# Minibinder edits against a bacterial DUF5615 family PIN-like protein

Target sequence: MGEPIRFYFDHHVPAAVADGLRRRGIDVLTSTEAGRSRARDLDLVRLSRDEGRVIVTFDEDFLVLAGEVEDHAGIVYCPATKYGIGQLIHALFLVHGVLDVVDMRNHVEFL

Starting binder sequence: MSLEERLERIIKIIRKAADNKEFADRMISVVEAVFEDILNDPDDDDDDDEDNDIIIMELLEKFVKKRIERWKKREQQ

Here is the predicted structure of the unmutated complex.
Amino acid sequence: MGEPIRFYFDHHVPAAVADGLRRRGIDVLTSTEAGRSRARDLDLVRLSRDEGRVIVTFDEDFLVLAGEVEDHAGIVYCPATKYGIGQLIHALFLVHGVLDVVDMRNHVEFL
Amino acid sequence: MSLEERLERIIKIIRKAADNKEFADRMISVVEAVFEDILNDPDDDDDDDEDNDIIIMELLEKFVKKRIERWKKREQQ
Repeated sequence: MGEPIRFYFDHHVPAAVADGLRRRGIDVLTSTEAGRSRARDLDLVRLSRDEGRVIVTFDEDFLVLAGEVEDHAGIVYCPATKYGIGQLIHALFLVHGVLDVVDMRNHVEFL
Repeated sequence: MSLEERLERIIKIIRKAADNKEFADRMISVVEAVFEDILNDPDDDDDDDEDNDIIIMELLEKFVKKRIERWKKREQQ
């Protein structure tokens, strides 16, 4: 197994999801905690790439950006209404357990 | 199908698809750890646990298949 995924949450993702993953030992940084809640989506893709973090987002605009940038560290996309908080925690726990940094490089995982 | 039957199916997929015993054993260990977390989650706050758990097990199967495929590409076996 390769290097474990570290997540970067878009500001729309509930803080409770970050808390649940952190209780499970998973490294999560939120855009609010990073002081980037007002940053443009492209800036977030580039910053997350440079930090080696996989973006978790409800925003389809990141899918467009993933197709336009030369390189990104990975994106997990989920429709905002598809999962409740507990379901999303478990889905991201599964992503972390099954996929690694190499799997996610330049990849979009649809939940 | 029960959650345990779904787990057994995923393990069978890994064993059939992986020619490398070390990789298969590692992947099965990860799958079992994830499964135990699903069953024992104190943070799980829902009224319909079976439907939630089934959805998560289907996602697990999907991700396992993707992981096996990428492993095969790296080994070029």

The site on this DUF5615 family PIN-like protein centred on a helix carrying His90, Phe93, Leu94, Val95 and Val98. This largely nonpolar stretch of the target was bordered by a basic patch, Arg23 and Arg24, and by the acidic residues Asp100, Asp103 and Glu109. The 77-residue minibinder covered it with its second and third helices and the acidic loop between them.

All structures and binding effects described here were computed rather than measured, so however plausible, they remain predictions. Each design was compared with the parent sequence, meaning the best one found up to that point, and its edits were carried forward only if it improved on that parent.

## 1. Leu59Ala

Leu59, in the binder's third helix, rested against target Tyr83. With alanine there, the design was expected to be a weaker binder, and leucine stayed. Ala59 only grazed target Leu94, while binder Asp37 gained a hydrogen bond to target His90. A methyl group was probably too small to replace the nonpolar surface that leucine had supplied.

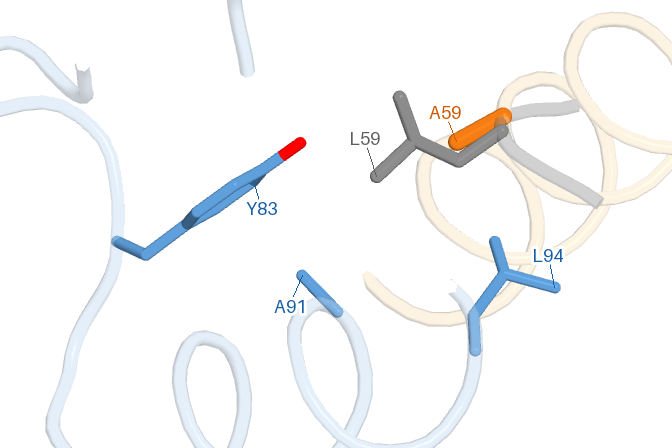
Leu59Ala near target Tyr83, Ala91 and Leu94, with the old side chain in gray, the new one in orange and target residues in blue. Here and below, any dashes link polar atoms that lie close in one sampled model; some don't hold up in repeat predictions, and the text doesn't count them.

## 2. Arg74Lys

Near the end of the third helix, binder Arg74 formed salt bridges with target Asp100 and Asp103 and touched Val102. Expected binding was about the same with lysine, so the edit was not kept. Lys74 retained only the bridge to Asp103, which suggested that arginine's wider reach added little here.

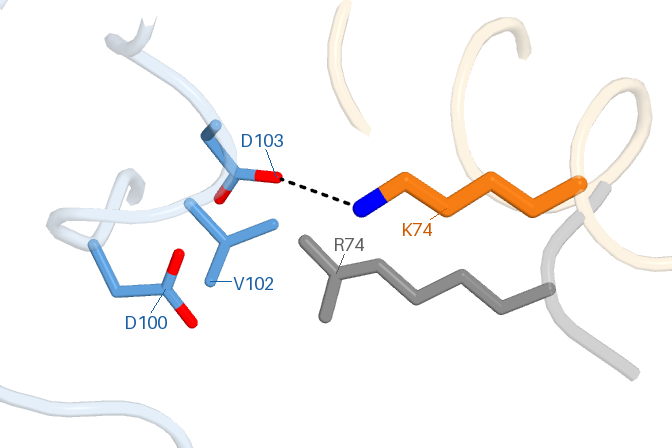
Arg74Lys with target Asp100, Val102 and Asp103.

## 3. Arg67Lys

Binder Arg67, also in the third helix, lay against target Val98 and Asp103 and paired its charge with Asp100 and Asp103. The lysine design was expected to be a stronger binder and became the parent sequence. Lys67 preserved the salt bridges and the Val98 contact, and it also met target Met1. The slimmer side chain may have fitted more easily where the nonpolar surface joined the acidic patch, although such similar contacts did not fully explain the gain.

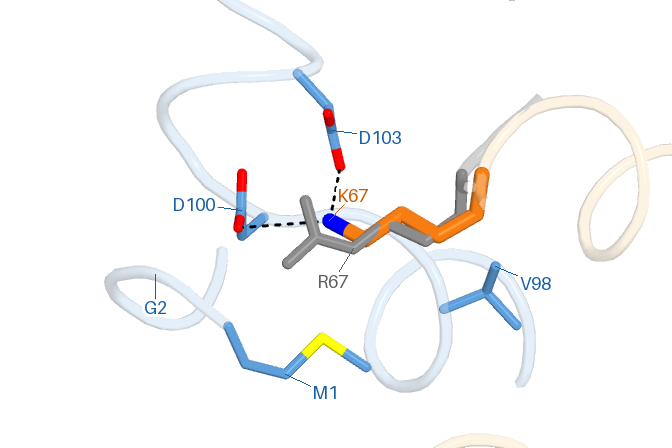
Arg67Lys with target Met1, Val98, Asp100 and Asp103.

## 4. Asp43Leu

From the binder's loop, Asp43 made salt bridges to target Arg23 and Arg24. Leucine left predicted binding essentially unchanged and was not adopted. Leu43 lost the bridges and merely brushed target Ile89, while binder Ile56 gained contact with target Leu94. Salt bridges at an interface's edge compete with water, which may be why these were worth little.

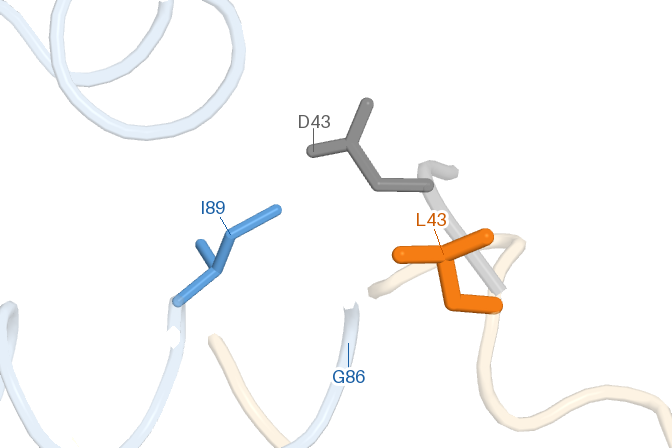
Asp43Leu near target Gly86 and Ile89, with the old binder laid onto the new pose.

## 5. Lys67Tyr

Binder Lys67 touched target Met1 and Val98 and bridged to Asp100 and Asp103. The tyrosine version was expected to be neither a stronger nor a weaker binder, so lysine remained. Tyr67 lay against target Leu94, Val98, Leu99 and Glu109 and hydrogen-bonded to Glu109.

The pose also shifted. Binder Val30, Val34 and Ile55 gained contacts with target Leu94, His90 and Gln87, respectively, while binder Asp37 and Asp41 lost some of theirs. The new packing may have offset the lost polar interactions.

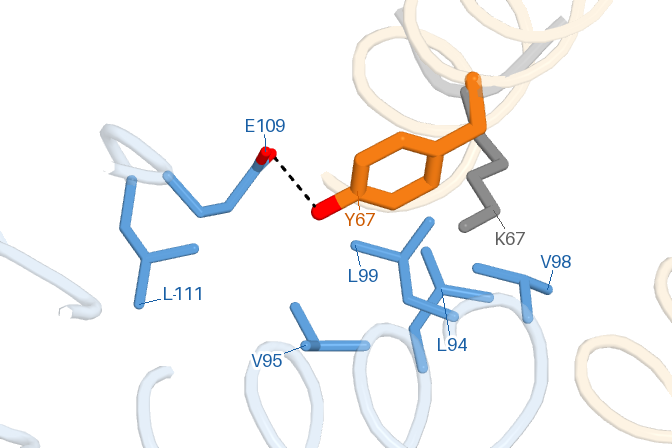
Lys67Tyr among target Leu94, Val98, Leu99 and Glu109, with the old binder laid onto the new pose.

## 6. Ala33Trp

Ala33, in the binder's second helix, made only glancing contact with target Phe93. Tryptophan gave a design expected to bind about as well as the parent sequence, and it was set aside. Trp33 did settle against Phe93, but the added aromatic contact apparently brought no net benefit.

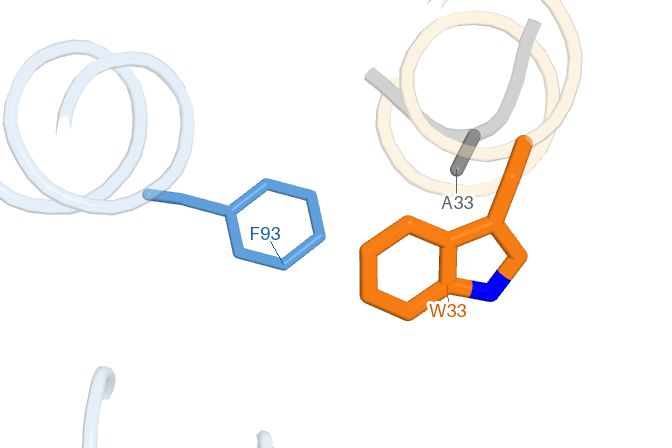
Ala33Trp beside target Phe93.

## 7. Arg26Leu + Ile38Asn

In the binder's second helix, Arg26 touched target Met1 and Ile38 leaned on target His90. Together the edits were expected to make a weaker binder, and both were dropped. Leu26 still touched Met1, while Asn38 exchanged nonpolar contact with His90 for a hydrogen bond. That bond may not have repaid the cost of taking an amide out of water, but neither edit was tried alone, so the loss could not be assigned to either.

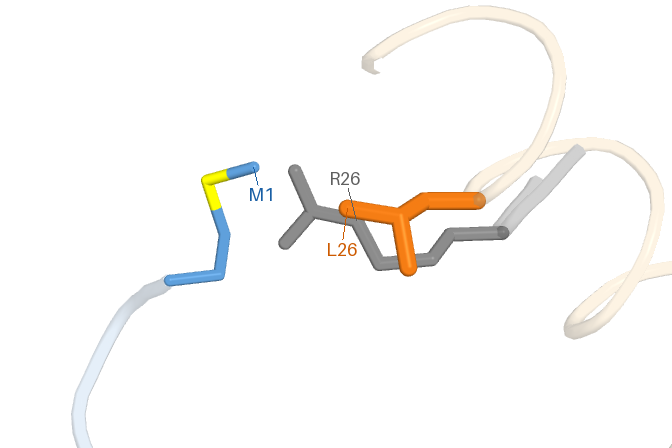
Arg26Leu beside target Met1.

## 8. Phe23Ala + Arg70Asn

Binder Phe23, in the second helix, contacted target Met1, and binder Arg70, in the third, lay against target Asp103 in a salt bridge. No real change in binding was expected from the pair, and the parent sequence stood. Ala23 made no lasting contact, and Asn70 hydrogen-bonded to Asp103.

Elsewhere, binder Leu59 reached target Ala91, binder Arg26 left target Met1, and binder Lys66 traded its bridge to target Glu109 for contact with His107. The gains and losses may have roughly cancelled.

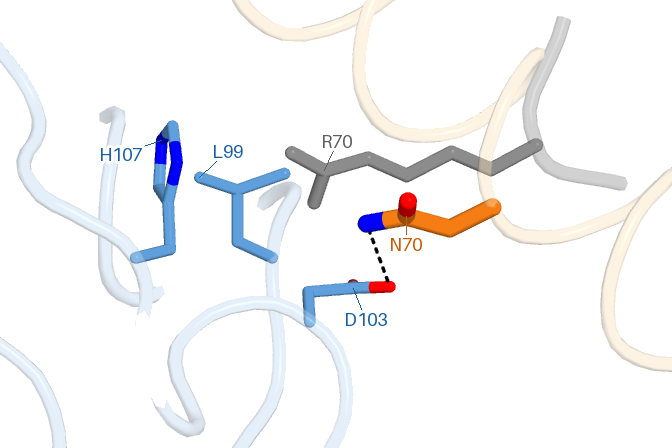
Arg70Asn with target Leu99, Asp103 and His107.

## 9. Ala33Pro

Binder Ala33 sat just within reach of target Phe93. A weaker binder was expected with proline, so alanine was retained. Pro33 had no persistent contact with the target. Binder Arg26, Val30 and Asp37 lost their packing against target Met1, Gly97 and Arg24, respectively, although binder Val34, Ile38 and Leu59 found new partners. Since this position had accepted bulky tryptophan, the likely problem was the backbone: proline lacks the amide hydrogen that a helix uses and tends to bend it.

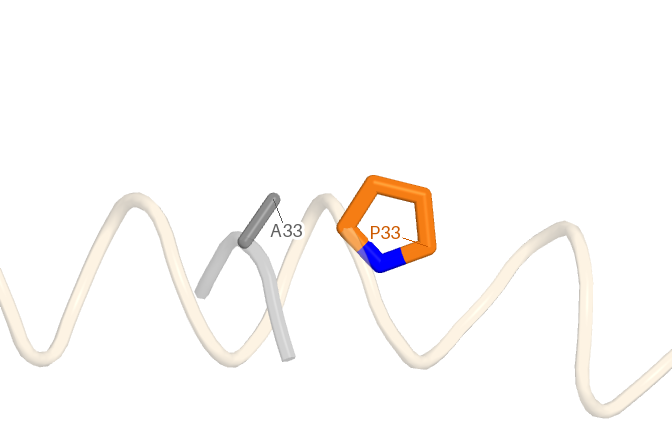
Ala33Pro, with no target residue close enough to be drawn.

## 10. Leu60Met + Phe63Leu

These third-helix binder residues faced the middle of the site. Leu60 touched target Leu94, and Phe63 contacted target Leu94, Val95, Val98, Glu109 and Leu111. The design was expected to be a much stronger binder, and both edits joined Lys67 in the new parent sequence.

Met60 stayed on Leu94, while Leu63 gave up Leu111, reached target Leu99 and kept its other partners. Binder Met27 now met target Val98, and binder Leu59 met target Ala91 and Leu94. Replacing a rigid ring with a smaller aliphatic group, next to a flexible methionine, may have let both helices seat more snugly. The share due to each edit was not separated.

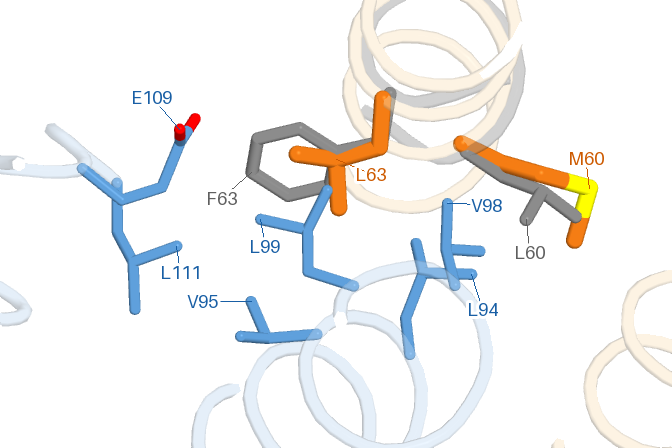
Leu60Met + Phe63Leu with target Leu94, Val95, Val98, Leu99, Glu109 and Leu111.

## 11. Asp37Ser

Asp37, in the binder's second helix, formed a salt bridge with target Arg24 and touched Phe93. The serine design was expected to be a comparable binder and was not carried forward. Ser37 kept the Phe93 contact and hydrogen-bonded to target Arg24 and His90, so a small neutral polar group could apparently stand in for the charge.

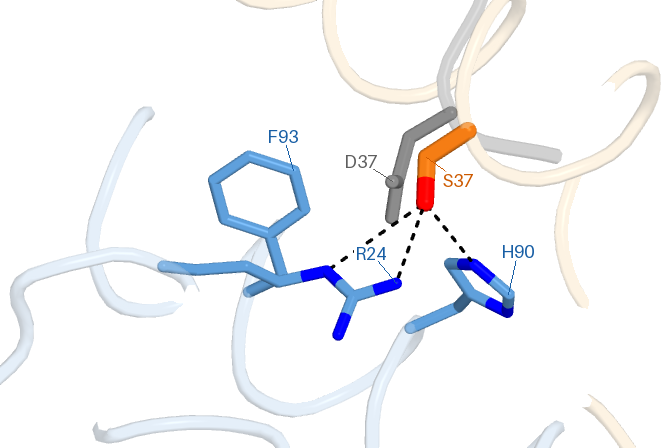
Asp37Ser with target Arg24, His90 and Phe93.

## 12. Asp53Asn

Binder Asp53, early in the third helix, had no regular partner on the target. Predicted binding held level with asparagine, and the edit was left out. Asn53 likewise found no partner, and binder Asn52 lost its hydrogen bond to target Gln87. Neither that bond nor the removed charge seemed to matter much.

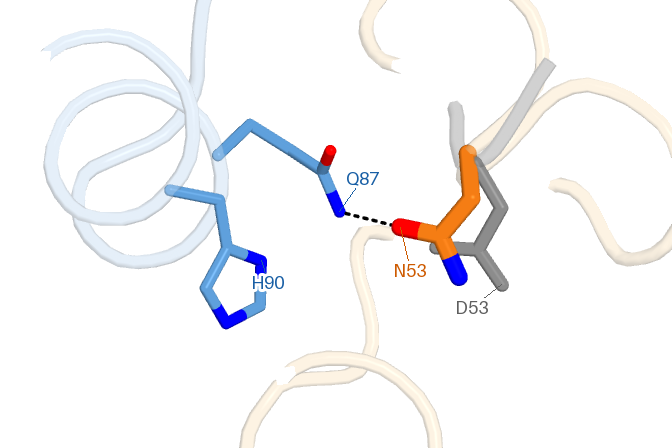
Asp53Asn with target Gln87 and His90.

## 13. Asn52Gly

In the third helix, binder Asn52 lay against target Gln87 and hydrogen-bonded to it. With glycine, the design was expected to match the parent sequence, which stayed in place. Gly52 scarcely reached Gln87, but binder Asp49 picked up a hydrogen bond to it, perhaps compensating.

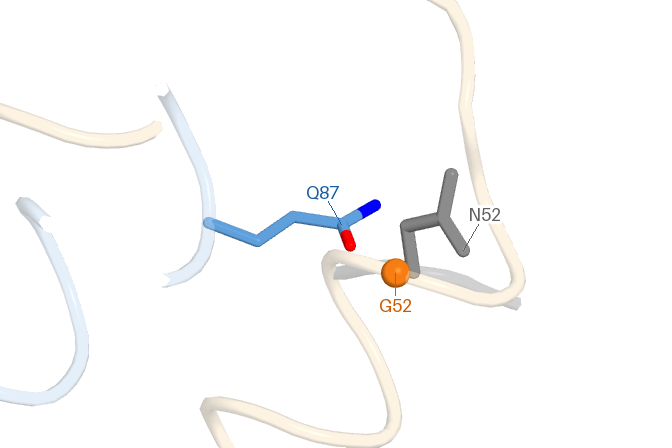
Asn52Gly beside target Gln87.

## 14. Asp43Tyr

In this parent sequence, binder Asp43 bridged to target Arg23 and Arg24 and also touched Ile89. Tyrosine made no appreciable difference to expected binding and was not kept. Tyr43 rested on target Gly86 and Ile89 instead of pairing with the arginines. As with leucine, the loop appeared to manage without this charge.

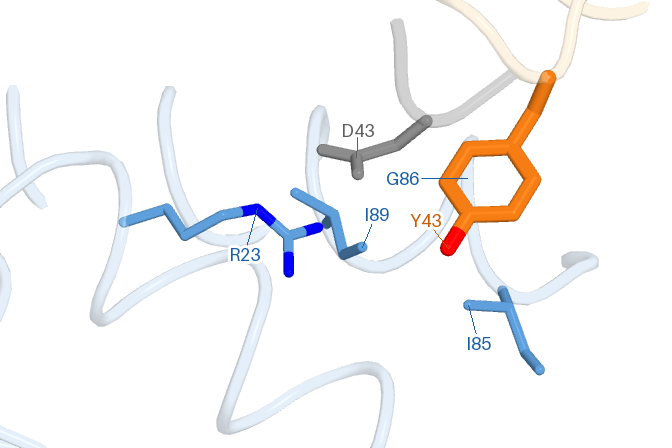
Asp43Tyr near target Arg23, Gly86 and Ile89, with the old binder laid onto the new pose.

## 15. Asp37Ser + Asn52Gly

Binder Asp37 engaged target Arg24 and Phe93, and binder Asn52 engaged target Gln87. The combination was expected to be about as strong a binder as the parent sequence and did not replace it. Ser37 again touched Phe93 and hydrogen-bonded to Arg24 and target His90, now also reaching His90 through its backbone. Gly52 only skimmed Gln87, and binder Ile56 lost contact with His90. Edits that were neutral separately showed no sign of cooperating.

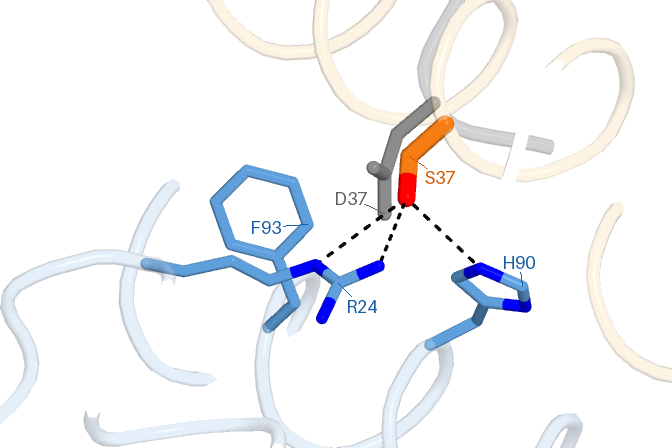
Asp37Ser with target Arg24, His90 and Phe93.

## 16. Glu75Gln

Glu75, at the far end of the binder's third helix, did not consistently contact the target. Expected binding stayed much the same with glutamine, and glutamate was retained. Gln75 also remained off the interface, the likely reason that the change had so little effect.

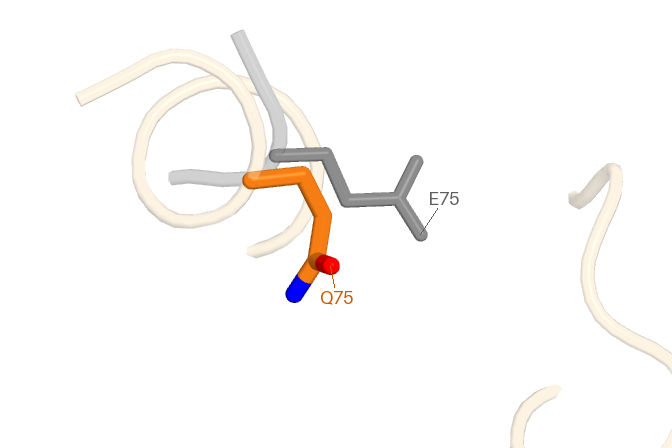
Glu75Gln, with no target residue near enough to be drawn.

## 17. Asp43Gln

The binder's Asp43 paired with target Arg23 and Arg24 and lay beside Ile89. A binder of similar strength was expected with glutamine, leaving the parent sequence unchanged. Gln43 held no stable contact with the target. Together with leucine and tyrosine, this suggested that the position contributed little overall.

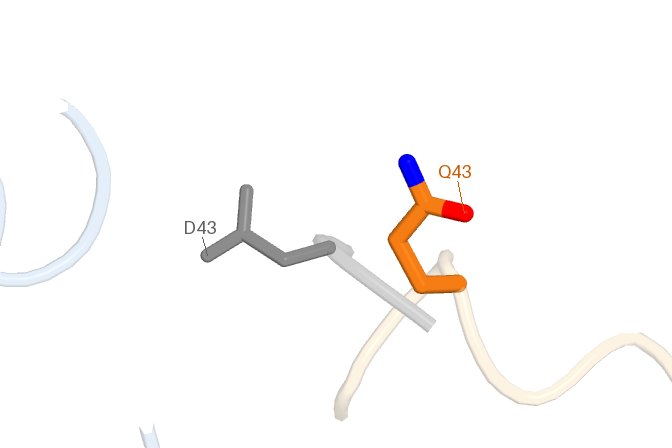
Asp43Gln, with the old binder laid onto the new pose and no target residue close enough to be drawn.

## The best design and what the predictions favored

Final binder sequence: MSLEERLERIIKIIRKAADNKEFADRMISVVEAVFEDILNDPDDDDDDDEDNDIIIMELMEKLVKKKIERWKKREQQ

Design 10 was the best overall. It carried Leu60Met + Phe63Leu + Arg67Lys and was expected to be a much stronger binder than the starting sequence, with a confidently predicted interface.

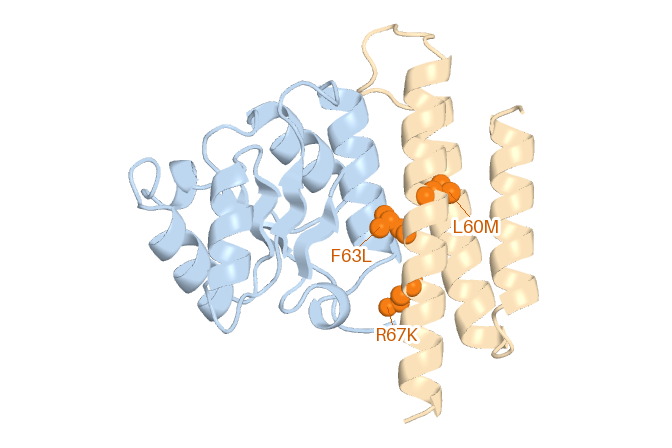
The whole final complex, with the target in pale blue, the binder in pale orange and side chains that differ from the start as orange spheres.

Above all, the predictions favored well-fitted aliphatic side chains over target Ala91, Leu94, Val95, Val98 and Leu99. Binder Leu59, Met60 and Leu63 formed this core. Binder Met27, Val30, Val34 and Ile56 added nonpolar contacts around it, though they were never edited.

Facing the target's acidic residues, the binder carried positive charges at positions 62, 66, 67, 70 and 74. Lysine was favored over arginine at 67, although tyrosine did about as well as lysine in a shifted pose. Other polar contacts were more forgiving: binder position 37 accepted serine, 52 accepted glycine, and 43 accepted every residue tried. Extra aromatic bulk at 33 or 43 brought no predicted gain.

The predictions argued against shrinking binder Leu59 to alanine, placing proline in the second helix at position 33, and combining Arg26Leu + Ile38Asn.